The target was an HTH cro/C1-type domain-containing protein, possibly a single domain of a larger chain. Its binding site combined an N-terminal strand, the following loop and a group of helices. The binder was a nanobody (VHH).

Target sequence: MSKKTIKVSELPTFDPARYLRDDKDIAAYLTQVIEDGDFSELAQALGVAARARGMTQIAETTGIGRESLYKALRAGASPRFDTIAKVCKALGVRLVVQAKHPA

Starting nanobody: QVQLVESGGGLVQPGGSLRLSCAASGRISGLDVINWVRQPPGKGLEWVSGILNLRGTTTYADSVEGRFTIIRDNDKKMVYLQMTSLKTEDTAVYYCARTELPSEEFDYEGQGTQVTVSS

Folding the sequences together gives this model.
Amino acid sequence: MSKKTIKVSELPTFDPARYLRDDKDIAAYLTQVIEDGDFSELAQALGVAARARGMTQIAETTGIGRESLYKALRAGASPRFDTIAKVCKALGVRLVVQAKHPA
Amino acid sequence: QVQLVESGGGLVQPGGSLRLSCAASGRISGLDVINWVRQPPGKGLEWVSGILNLRGTTTYADSVEGRFTIIRDNDKKMVYLQMTSLKTEDTAVYYCARTELPSEEFDYEGQGTQVTVSS
């Protein structure tokens, strides 16, 4: 049986933002994206989290225009780190660095 | 690399109950959503329910909320769809499908499992 692939946009009731109900979900989600090491997906992942919180609210808190925010957080985007940091702060999460091999 | 195999379909009367099983083999990421999608006769695919592996958050289509429950058993690498209060409109082939967030694609490869709700 051959594998079949369907774009999410073709299934009208699916919305990944619905899995991110609170700050704990958002923090765990973003941590996992970063831990998986595929930073090319980080912009899109932030976009999902921003949509879960409300894009208008994130735009107001960050001071970034809504259209600019959508562009910065779409699949394949490469936003500046200061944009990433502002969005994380607006989402109520903080970025931390941990030693890879804690003693 | 994840393979998903559905089972547990059957013929049931309206108001009845049925539990579908999705057996996962291979590695499941915290970003994987295991979904149930269905195809009613002569219609396109409908998303039914999903569970995000990371924290076990579940979501449901409005048409099934309150009647269907998606359940994960990580030890057995199983995801179940417990269906109750079944209606004739629930008649469909049900597929188990994987999405890795934030991806926009569902992957499925099983033949599905037939659920028929009829008197």

Residues are numbered sequentially along each chain, without an antibody scheme, and belong to the nanobody unless labelled as the target's. All structures and outcomes were computed predictions, untested by experiment. Each mutant was built on and compared with the current lead, the best design so far.

## Mutant 1: G50->Y

G50->Y was predicted to be detrimental to binding. Glycine had only grazed target Y19, whereas tyrosine packed against it and hydrogen-bonded to the backbone of target R18 and Y19. However, L52 and T57 lost their packing on target Y19, suggesting that the ring displaced useful neighbours.

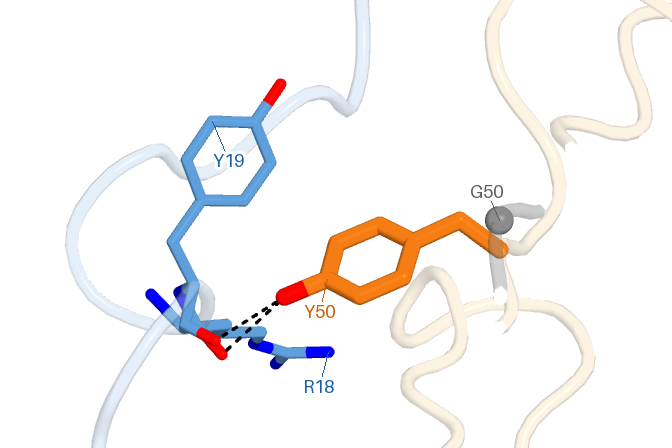
G50->Y beside target R18 and Y19, with the old side chain gray, the new one orange and target residues blue. Throughout, dashed lines are the polar contacts of just the one model drawn; a bond that most other predictions lack is treated as absent in the text.

## Mutant 2: L31->Y

The L31->Y form performed far worse than the current lead in the predictions. Leucine had rested against target Y29, Q32 and V33, while tyrosine could not be placed reliably. This helical surface probably lacked room for the ring.

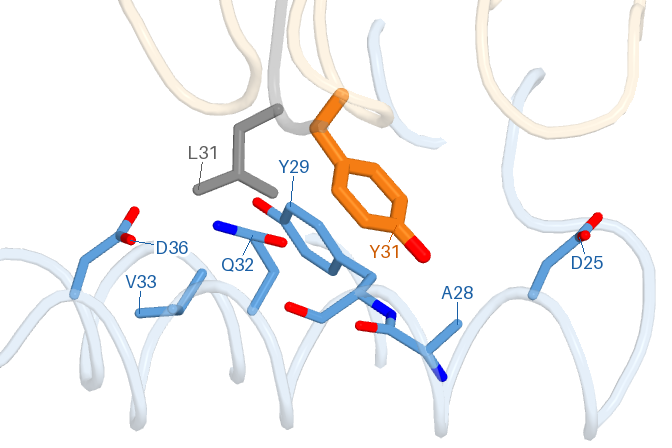
L31->Y with target Y29, Q32, V33 and their neighbours.

## Mutant 3: S29->M + L52->V

S29->M + L52->V gave a binder expected to be looser than the current lead. Neither residue at position 29 made a lasting target contact. Valine kept leucine's packing on target Y19, but T58 lost its backbone hydrogen bond to target R21. Either replacement could have been responsible.

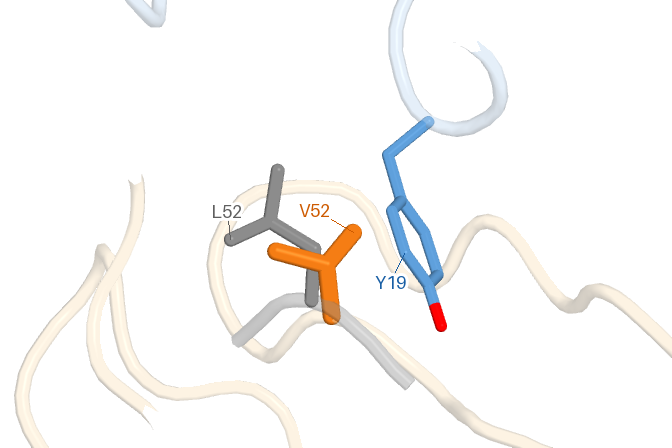
L52->V beside target Y19.

## Mutant 4: I51->L

With I51->L, predicted binding held steady. Both isomers merely brushed target Y19, and a hydrogen bond to target R21 passed from the T58 backbone to T57, apparently an even trade. I51 was retained.

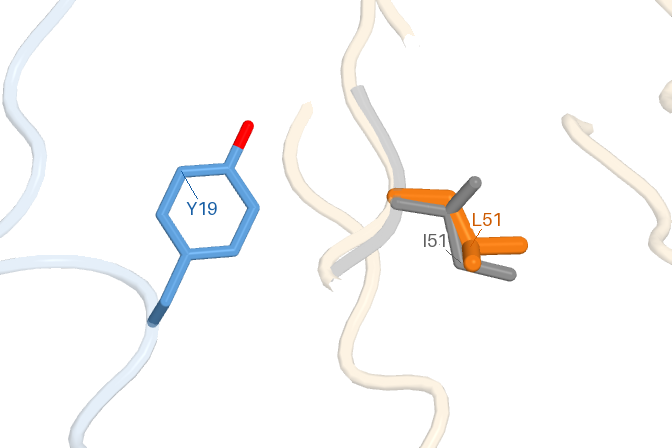
I51->L beside target Y19.

## Mutant 5: L54->V + S103->M

Owing to L54->V + S103->M, the modelled complex weakened. The shorter valine kept contact with target A28 and Q32 but no longer reached target Y29. Methionine, like serine, scarcely met target V8. Lost helix packing was a plausible cause, although the two effects were not separated.

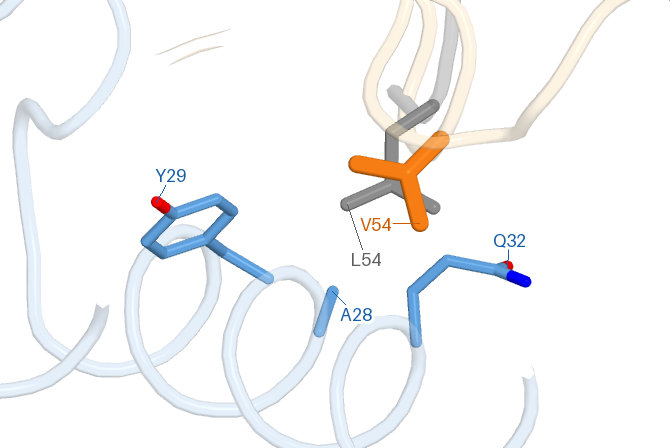
L54->V with target A28, Y29 and Q32.

## Mutant 6: L52->V + P102->A

The pair L52->V + P102->A tended to worsen predicted binding. Valine again packed on target Y19. Alanine preserved proline's packing and backbone hydrogen bond with target Q44 but gave up target E41 and A45. Either smaller side chain may have fitted less snugly.

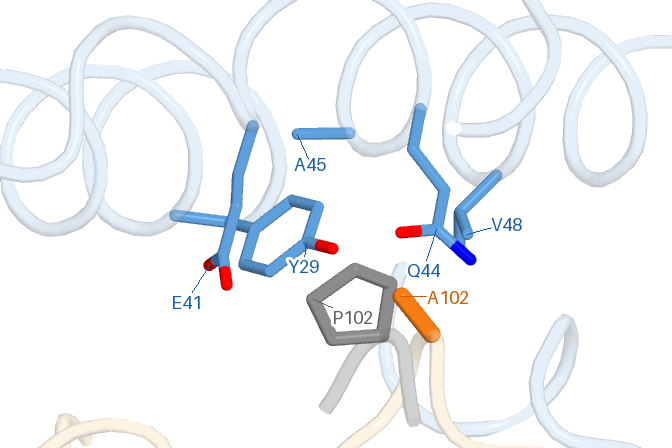
P102->A with target E41, Q44, A45 and their neighbours.

## Mutant 7: S103->D

For predicted binding, S103->D was neutral. Serine had hardly touched target V8, and aspartate lay near the like-charged target E41 without evident cost. The position seemed to contribute little, and serine stayed.

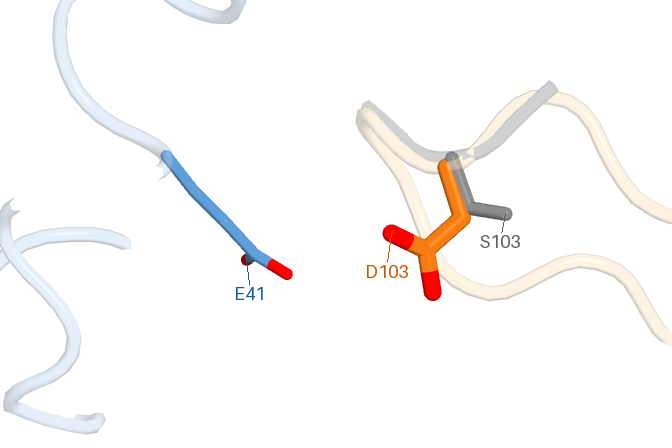
S103->D beside target E41.

## Mutant 8: L101->G

The L101->G form was computed to perform worse than the current lead. Leucine had packed against target P16 and Y29, while glycine barely reached the latter. Removing the side chain probably sacrificed hydrophobic contact and loosened the loop.

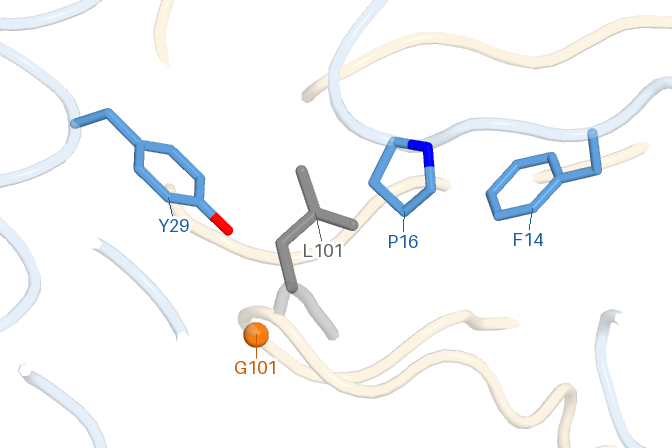
L101->G with target F14, P16 and Y29.

## Mutant 9: E104->D

E104->D gave a binder expected to be tighter, and it became the current lead. Both acids packed on target V8 and shared a backbone-to-backbone hydrogen bond with it. Elsewhere, T99 gained packing on target F14, and T57 replaced T58 in bonding to target R21, though R55 came near that like charge. The shorter acid may have let the loop settle better, but its own contacts did not explain the gain.

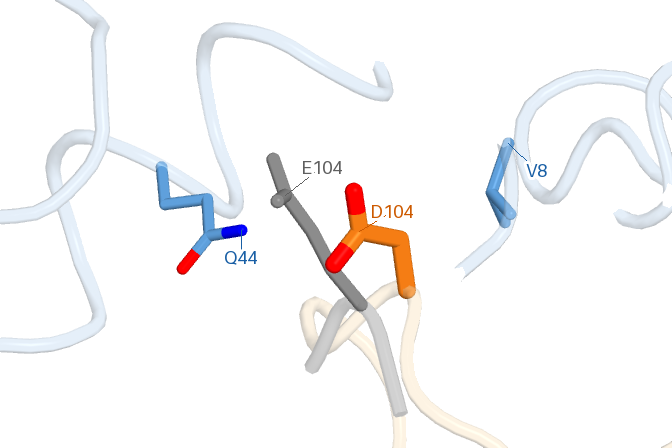
E104->D with target V8 and Q44.

## Mutant 10: I51->Y

With I51->Y, predicted binding deteriorated. Contact with target Y19 remained marginal, but T99, D104 and F106 lost packing on target F14, V8 and L11, respectively, while other contacts formed. Since leucine had been tolerated here, the bulkier ring probably disturbed the interface indirectly.

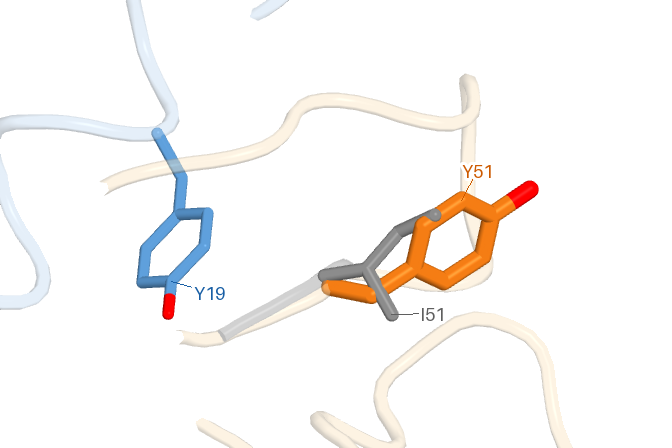
I51->Y beside target Y19.

## Mutant 11: L31->Y

Owing to L31->Y, now made alongside D104, the modelled complex weakened greatly. Leucine's packing on target Y29, Q32 and V33 again gave way to a tyrosine of uncertain position, consistent with a tight space.

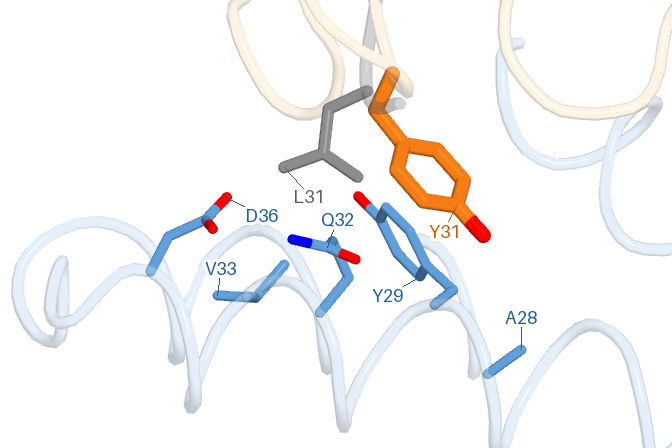
L31->Y with target A28, Y29, Q32, V33 and D36.

## Mutant 12: F106->W

F106->W tended to worsen predicted binding. Phenylalanine had packed against target I6, V8, L11 and F14 while pairing its backbone with target I6. Tryptophan kept target L11 and F14 and hydrogen-bonded to the backbone of target P12, but lost the strand contacts. D104, E105 and Y108 also lost packing there, suggesting that the larger ring disrupted the pairing.

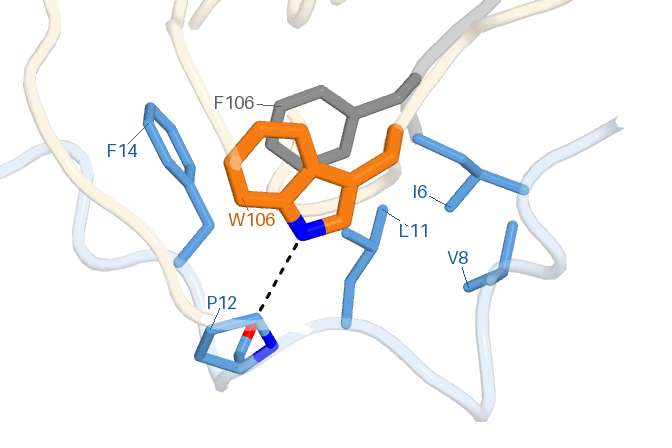
F106->W with target I6, V8, L11, P12 and F14.

## Mutant 13: N35->H

For predicted binding, N35->H was detrimental. Asparagine had only skimmed target F14 and Y19. Histidine packed on target F14, but D104 lost its packing on target V8, so the added bulk may have shifted the neighbouring loop.

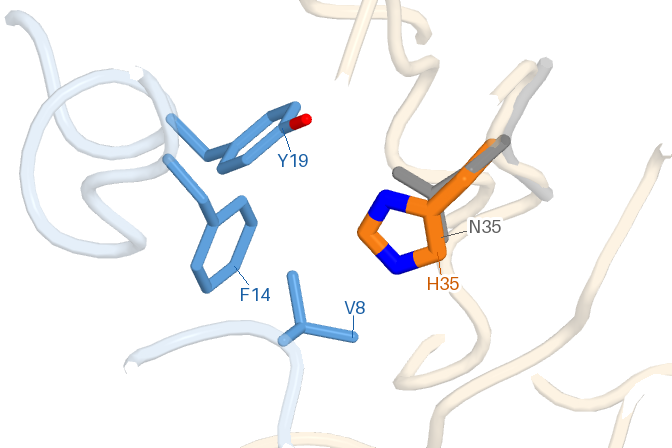
N35->H with target V8, F14 and Y19.

## Mutant 14: S29->F + G30->E

The S29->F + G30->E form was predicted to perform better than the current lead, and both replacements were carried forward. Glutamate packed against target Q32, whereas glycine had made no stable contact. Position 29 still had no consistent target partner. The new packing may have helped, but an indirect contribution from phenylalanine could not be excluded.

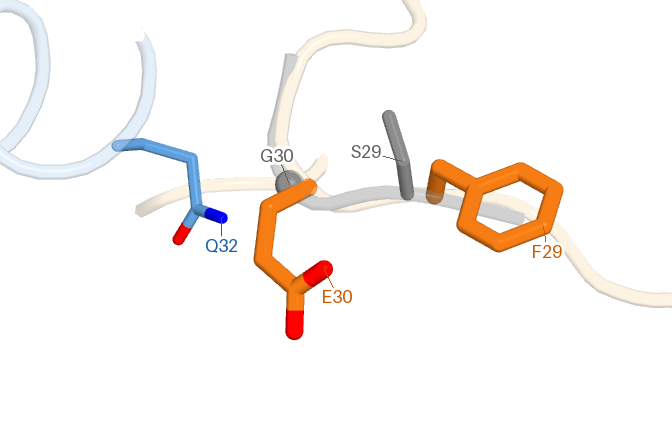
S29->F + G30->E with target Q32.

## Mutant 15: L54->V + R55->L

L54->V + R55->L gave a binder expected to be far looser. Packing by position 54 on target A28, Y29 and Q32 dwindled to a slight touch on the last. L55 still met target D25 but lost arginine's salt bridge to it and its packing on target K24. Together, these losses probably undermined the hold on this helix.

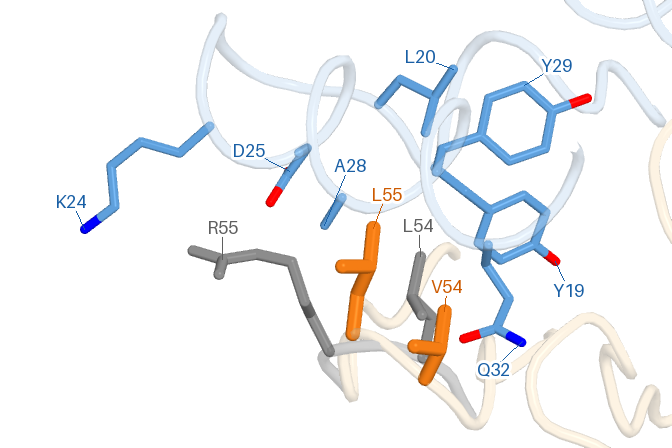
L54->V + R55->L with target K24, D25, A28, Y29, Q32 and their neighbours.

## Mutant 16: E30->L + P102->H

With E30->L + P102->H, predicted binding improved, and this mutant became the current lead. Leucine kept glutamate's packing on target Q32. Histidine lost proline's contact with target A45 but retained those with target E41 and Q44, adding hydrogen bonds to target Y29 and E41 that proline's side chain could not make. L101 and T99 also gained packing on target Y19 and F14, respectively.

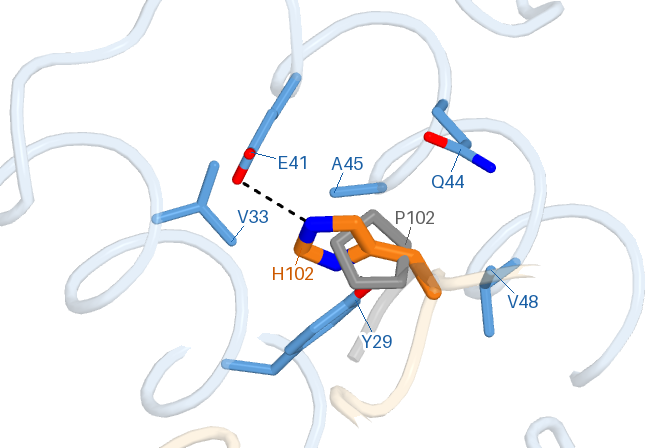
P102->H with target Y29, E41, Q44, A45 and their neighbours.

## Mutant 17: L30->E

Owing to L30->E, the modelled complex strengthened, and the replacement was kept. Both residues packed on target Q32, and L101 gained contact with target L20. Glutamate may have suited a partly exposed position beside a polar partner, although the contacts did not settle this. Because this design differed from mutant 14 only by P102->H, it also isolated the predicted benefit of histidine.

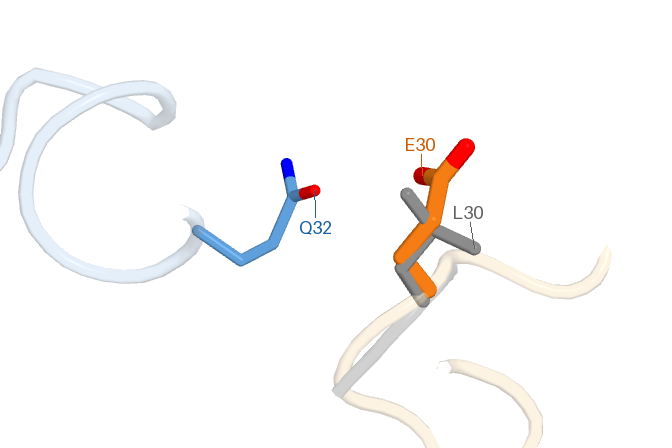
L30->E beside target Q32.

## The best design and what the target favored

Mutant 17 was the best overall, with far better predicted binding than the start and a confidently modelled interface. It carried S29->F + G30->E + P102->H + E104->D.

Final nanobody: QVQLVESGGGLVQPGGSLRLSCAASGRIFELDVINWVRQPPGKGLEWVSGILNLRGTTTYADSVEGRFTIIRDNDKKMVYLQMTSLKTEDTAVYYCARTELHSDEFDYEGQGTQVTVSS

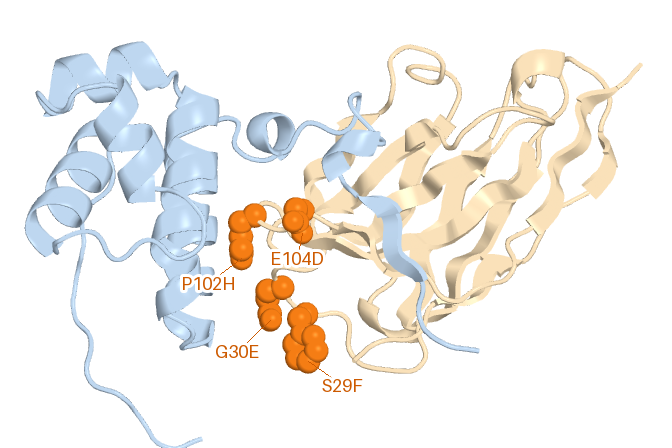
The final complex, with the target pale blue, the binder pale orange and side chains that differ from the start as orange spheres.

Along the target's strand, the predictions favored backbone pairing through D104, F106 and Y108, with the shorter acid at 104 and phenylalanine against target I6, V8, L11 and F14. Acidic side chains complemented the lysines there: D104 and E105 formed salt bridges with target K7, and D107 with target K3.

On the helices, the predictions favored leucines at 31, 54 and 101 around target Y29, a hydrogen-bonding histidine at 102, glutamate at 30, and arginine at 55 opposite target D25. L52, T57 and T59 covered target Y19. The evidence for F29, L52, L54 and R55 came only from paired replacements.

The changes to avoid were larger rings at 31, 35, 50, 51 and 106, above all tyrosine at 31, along with trimming the contacting leucines or giving up the R55 salt bridge. In these models, a new contact was usually a poor bargain when it disturbed the packing or backbone pairing already in place.